# Tuning a minibinder against a pyrroline-5-carboxylate reductase domain protein

The target is a bacterial pyrroline-5-carboxylate reductase catalytic N-terminal domain-containing protein.

Target sequence: MNRIGIFGTGRVATALATRLASSGRDVMIGTRNVADASARWAGPAVTFANHSQTAREASLLINATPGDTSLERLGALREELDGKILVDVSNATRRGAEGLPAGLLYPDSSLAEHLQQALPGTRVVKTLNTMIFTVMVAPRGLSVPPTAFLSGNDGEAKATVRELLHDLGWPSDWIEDLGDIFTARGTEALMLLVPHLIRRRGFAPFALTVAR

Starting binder: MTVEELIDQMYEELKKEQGGVYTKEELEFLYDFVGEDDDDDDEETLQAIKERMRKILEVFPKNR

Here is the predicted structure of the unmutated complex.
Amino acid sequence: MNRIGIFGTGRVATALATRLASSGRDVMIGTRNVADASARWAGPAVTFANHSQTAREASLLINATPGDTSLERLGALREELDGKILVDVSNATRRGAEGLPAGLLYPDSSLAEHLQQALPGTRVVKTLNTMIFTVMVAPRGLSVPPTAFLSGNDGEAKATVRELLHDLGWPSDWIEDLGDIFTARGTEALMLLVPHLIRRRGFAPFALTVAR
Amino acid sequence: MTVEELIDQMYEELKKEQGGVYTKEELEFLYDFVGEDDDDDDEETLQAIKERMRKILEVFPKNR
């Protein structure tokens, strides 16, 4: 089965679903309100179901729901996610008084590590969390090639996710496998850099790259 | 209200208040940065996101 499930109906989920469906992937969107999401959808043909059905029917699930509530939400789907690949693109941050990221919700760990621990039968892969969604689905739109990082304990799951990234427009040499899920601590911590970059560079898309 | 209508409203309000300091593209970027949508994308959620955007704009340098 090669169906891709996407949890969420926000702009990240919409962009990923649109790009993957346009590339020919079978996409199912998981949502609390199927009728409402289906009625509002204006993209390529996809299917809609609740979260539990989406987790059951897809072989690979993308978490595009808010990171700060993802552990509880996805932990409740442990049985449905057993044997699946779970791709987490979210960020779990603590917001400061002005609403910008001021800290990490899991500062001596990561959301990805917590997900892997809560979902021991699921192959968790952390990726794409270091950029805004417009870069996720169109990395060639930046003047310097950005880097997509991979973190995860299962090599075959990461190979499958690399194929997913190719469908989103990522050349192989722009993808950096950092190793085990432990390495997600590094990429999740990069969110602390973002408000400072925005203050200096303004409100325009950017991403990180490994300069050589 | 749609996200596009929110951006348009905010653009016009800021233009009137501050003389057009931010473009719609800049406001869309800010929305995408702070508006982490969940499945519950209703009028109250969009209004809360708009308020968050305004707080952020108060502390960032104006686009000049």

All structures and outcomes here are computed predictions, judged at the interface rather than measured.

## 1. F29L/D37S/I56R

The binder's Phe29 nestles among target Ile132, Ile198, Phe203, Ala204 and Pro205. Its Asp37 hydrogen-bonds to target Arg11's backbone, and its Ile56 touches target Leu100.

The mutant scores below the starting design, which remains the incumbent. It cannot be placed reliably, possibly because nonpolar packing is disrupted.

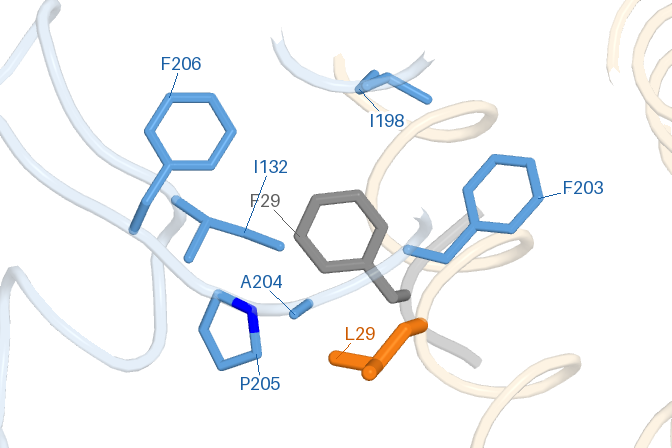
F29L, with the old side chain gray, the new orange, and target residues including Ile132 and Phe203 blue. In every panel, a dashed line is a polar contact in that particular model; the text follows the consensus of the predictions, so the two can differ.

## 2. D32N/V59A

In the binder's second helix, Asp32 salt-bridges target Arg11 and touches Ile132 and Phe133. In its third, Val59 meets target Glu98.

Predicted affinity is higher, and both mutations are kept. The binder shifts, with Asn32 retaining only target Phe133 and Ala59 still against Glu98. The salt bridge appears dispensable, though neither mutation can be credited alone.

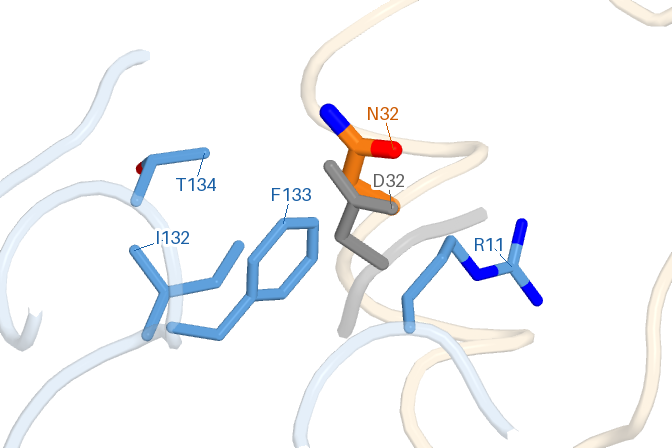
D32N beside target Arg11, Ile132 and Phe133.

## 3. F29V/K55Q

Binder Phe29 covers the target's nonpolar patch, while binder Lys55 grazes target Ala97 and Glu98.

The predicted effect is negative. In a shifted pose, Val29 misses target Ile198 and Gln55 has no lasting contact. Valine is probably too small to span the patch.

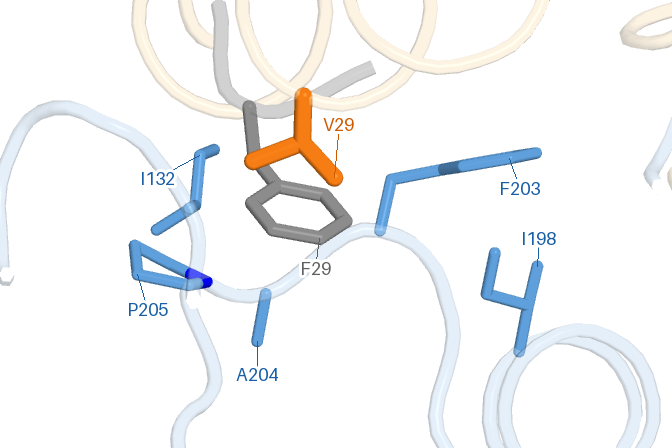
F29V among target Ile132, Ile198 and Phe203.

## 4. E36Q/D38S/D40E

Binder Glu36 touches target Val12 and Phe133 and makes backbone hydrogen bonds with Arg11 and Val12. In the following binder loop, Asp38 brushes target Gly10 and Arg11, and Asp40 salt-bridges that arginine.

This mutant scores above the incumbent and replaces it. Gln36 packs against target Ile132 and Phe133, hydrogen-bonding to the latter's backbone. Ser38 stays peripheral, while Glu40 pairs with target Arg32 and Arg40. An amide that can donate hydrogen bonds and a longer acid may both help.

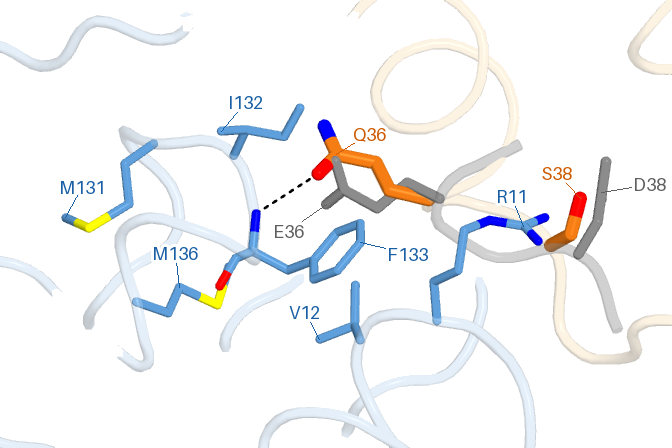
E36Q/D38S near target Arg11, Val12, Ile132 and Phe133.

## 5. D39Q/I49Y/A59D

The binder's Asp39 salt-bridges target Arg32 and makes backbone hydrogen bonds with Thr9 and Gly10. Its third-helix Ile49 grazes target Arg11, and its Ala59 touches target Glu98.

Together these mutations are predicted to weaken binding. Gln39 keeps only a contact with target Pro66, Tyr49 gains nothing, and Asp59 sits beside the acidic Glu98. Lost loop anchoring and charge repulsion are both plausible causes.

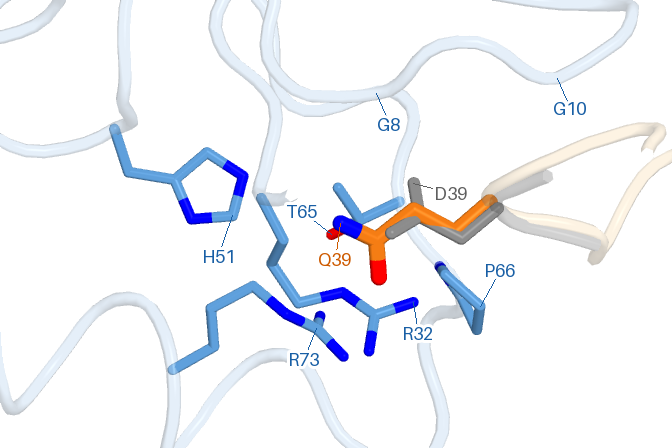
D39Q with target Gly10, Arg32 and Pro66.

## 6. D37P/I49M

Binder Asp37, ending the second helix, and Ile49 only skim target Pro66 and Arg11, respectively.

Predicted affinity is far lower. Pro37 still skims Pro66 and Met49 has no stable partner, but binder Tyr31 and Gly35 lose hydrogen bonds to target Arg11. Proline, rigid and lacking a backbone NH, may distort the helix end.

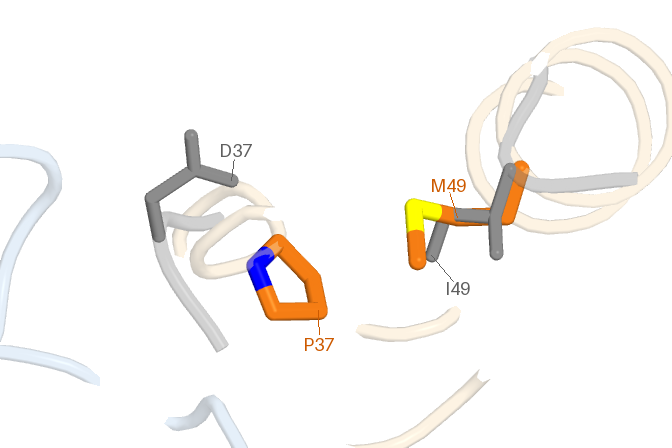
D37P/I49M, with the old binder overlaid on the new pose.

## 7. Y31R/E40L/R64H

On the binder, Tyr31 hydrogen-bonds to target Arg11, Glu40 pairs with target Arg32 and Arg40, and the terminal Arg64 has no regular partner.

The mutant scores below the incumbent. Arg31 puts positive charge near Arg11, Leu40 merely rests against Arg40, and His64 stays unengaged. Poorer charge matching with this basic surface is the likely reason.

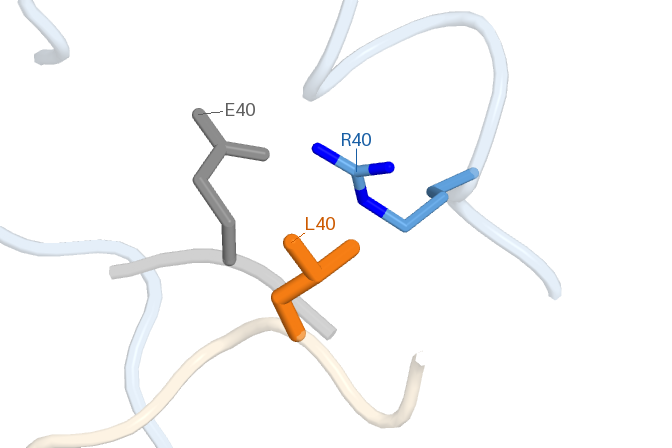
E40L beside target Arg40, with the old binder overlaid on the new pose.

## 8. D41E/L57I

Binder loop residue Asp41 salt-bridges target Arg11, and third-helix Leu57 lies against target Phe203.

The predicted effect is neutral, so the incumbent stays. Glu41 and Ile57 keep those partners, suggesting that both positions tolerate similar chemistry.

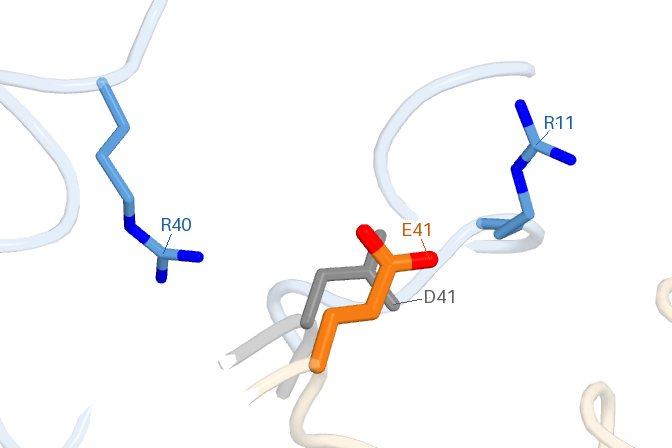
D41E near target Arg11 and Arg40.

## 9. F29N/Q36F/I49N

The binder's Phe29 spans the nonpolar patch, its Gln36 bonds to target Phe133's backbone, and its Ile49 brushes target Arg11.

Predicted affinity is lower. Asn29 retains only target Phe203 and Pro205, Phe36 moves to target Arg95 and Pro101, and Asn49 makes no lasting contact. A small amide probably covers the patch poorly, and phenylalanine's ring cannot replace glutamine's hydrogen bond.

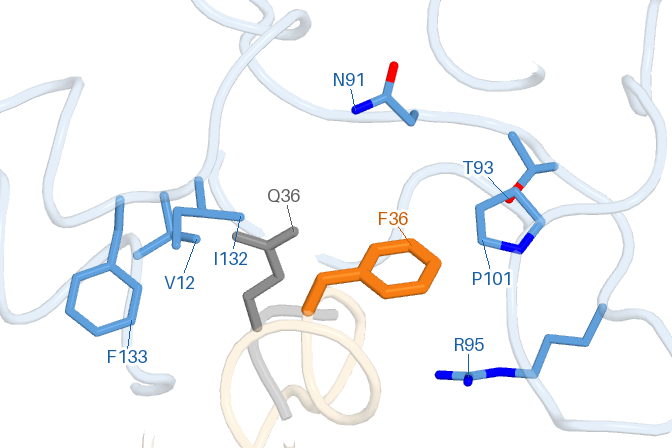
Q36F among target Arg95, Pro101, Ile132 and Phe133.

## 10. E26Y/Q36R

Along the binder's second helix, Glu26 touches target Phe203, and Gln36 engages target Ile132 and Phe133.

The predicted effect is strongly negative. Tyr26 adds a hydrogen bond to Phe203's backbone and Arg36 salt-bridges target Asp68, but the binder shifts and its Phe29 leaves target Ile132 and Ile198. The new polar contacts apparently cannot repay the lost packing.

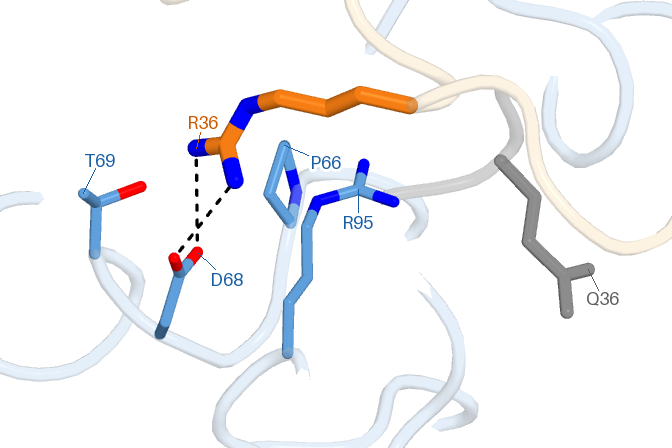
Q36R near target Pro66 and Asp68, with the old binder overlaid on the new pose.

## 11. L6K/I49D

Leu6, in the binder's first helix, has no consistent target contact, and binder Ile49 hardly reaches target Arg11.

The pair is predicted to strengthen binding and is carried forward. Lys6 stays off the interface, while Asp49 salt-bridges Arg11 and binder Asp41 gains a hydrogen bond to that arginine's backbone. Negative charge may supply what tyrosine, methionine and asparagine at position 49 could not.

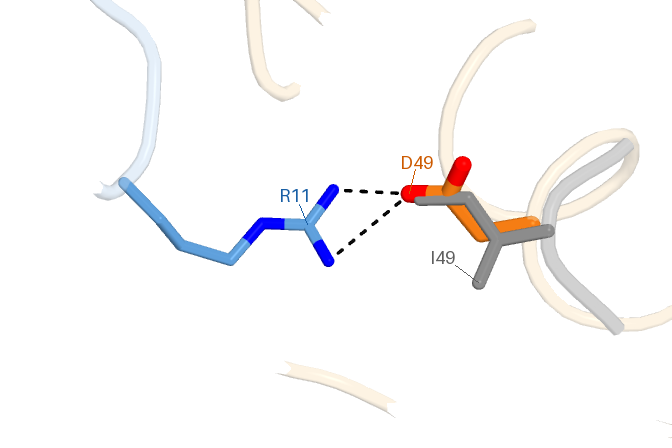
I49D beside target Arg11.

## 12. V3L/Q9K

Neither Val3 nor Gln9, in the binder's first helix, steadily touches the target.

Predicted affinity is essentially unchanged, and the incumbent stands. The replacements also lack target partners, which probably explains why.

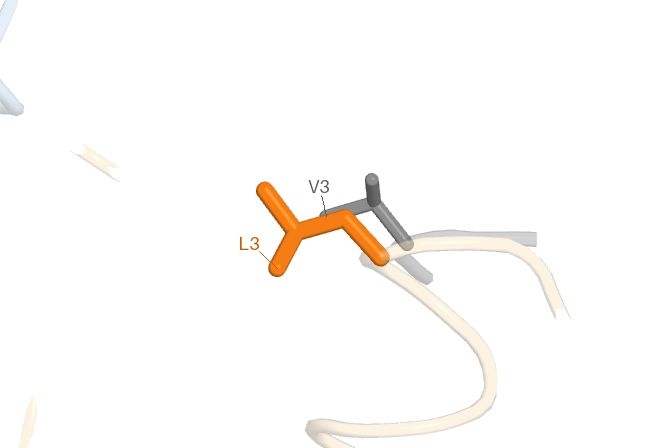
V3L, with no target residue close enough to show.

## 13. G35S/Q36V/L57M

The binder's Gly35 grazes target Arg11, its Gln36 contacts target Val12, Ile132 and Phe133, and its Leu57 meets target Phe203.

This combination scores below the incumbent. Ser35 hydrogen-bonds to Arg11 and Met57 keeps Phe203, but Val36 loses Ile132 and the bond to Phe133's backbone. As with phenylalanine and arginine here, losing that bond may be costly.

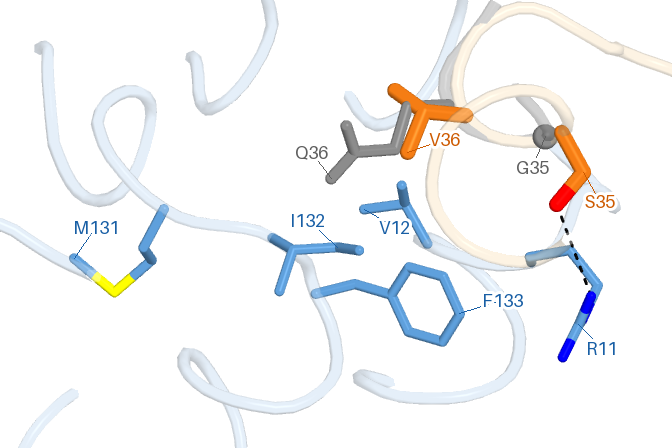
G35S/Q36V near target Arg11, Val12 and Phe133.

## 14. Y22A/D49S/R52E

Binder Tyr22 touches target Phe203 from a loop, and binder Asp49 pairs with target Arg11. Binder Arg52 rests against target Arg95, despite their like charges, and bonds to target Gly99's backbone.

The mutations are predicted to weaken binding greatly, and no reliable pose emerges. Losing an aromatic contact and a salt bridge might outweigh any relief of repulsion, but there are no contacts to confirm this.

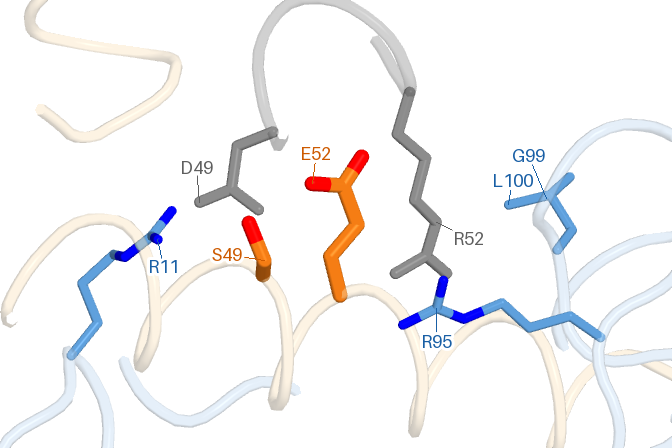
D49S/R52E overlaid on the earlier pose, near target Arg11, Arg95 and Gly99.

## 15. F29M/F33R/F60T

Alongside binder Phe29 on the nonpolar patch, binder Phe33 contacts target Leu100, Pro101, Val194 and Ile198. Binder Phe60 touches target Leu100 and Arg199.

The mutant scores far below the incumbent, and its placement is uncertain. Removing these rings while introducing a charge against nonpolar residues probably dismantles the interface core.

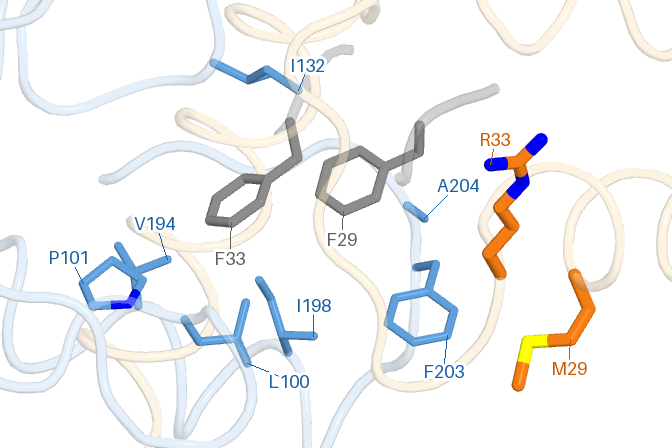
F29M/F33R overlaid on the earlier pose, among target Leu100, Ile198 and Phe203.

## 16. I7V/Y22F/Q47K

Binder Tyr22 leans on target Phe203, while Ile7 and Gln47, in the binder's first and third helices, lack stable target contacts.

The predicted effect is positive, giving a new incumbent. Phe22 keeps Phe203, and Val7 and Lys47 remain unengaged. Elsewhere, binder Ile56 gains a backbone hydrogen bond with target Glu98, and binder Phe60 trades target Leu100 for Ile198. Subtle repacking may help, but contacts at the mutated sites do not explain the gain.

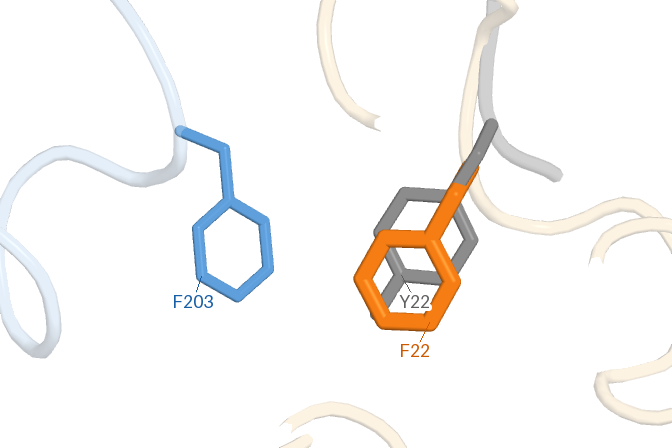
Y22F against target Phe203.

## What the predictions favor

Mutant 16 is the best design and scores far above the start. It carries L6K/I7V/Y22F/D32N/E36Q/D38S/D40E/Q47K/I49D/V59A.

Final sequence: MTVEEKVDQMYEELKKEQGGVFTKEELEFLYNFVGQDSDEDDEETLKADKERMRKILEAFPKNR

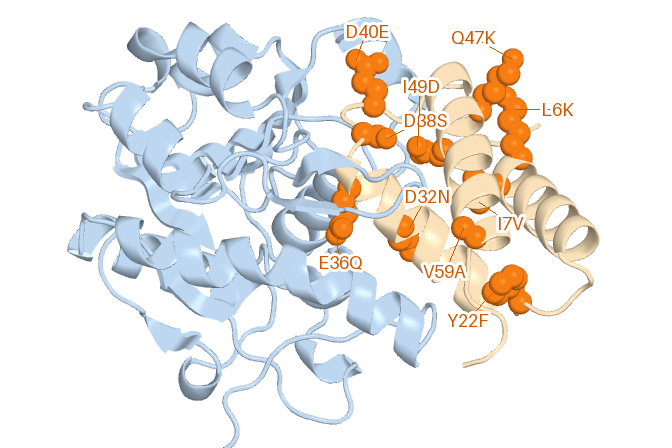
The final complex, with the target pale blue, the binder pale orange and mutated side chains as orange spheres.

Because the mutations come in groups, preferences at single positions are inferences. For the target's nonpolar surface around Leu100, Ile132, Ile198 and Phe203, the predictions favor aromatic rings at binder positions 29 and 33, supported by rings at 22 and 60 and leucine or isoleucine at 57. At binder position 36 they favor glutamine, which combines packing with a hydrogen bond to target Phe133's backbone.

For the target's basic region, they favor acids: binder positions 39 and 40 facing target Arg32, and 41 and 49 facing target Arg11. Elsewhere acids are not automatically useful, since neutral residues replace them at binder positions 32, 36 and 38.

The predictions argue against shrinking the binder's core rings or replacing them with polar groups, proline at 37, positive charge at 31 and negative charge at 59. They also disfavor new polar contacts that come at the expense of the nonpolar core.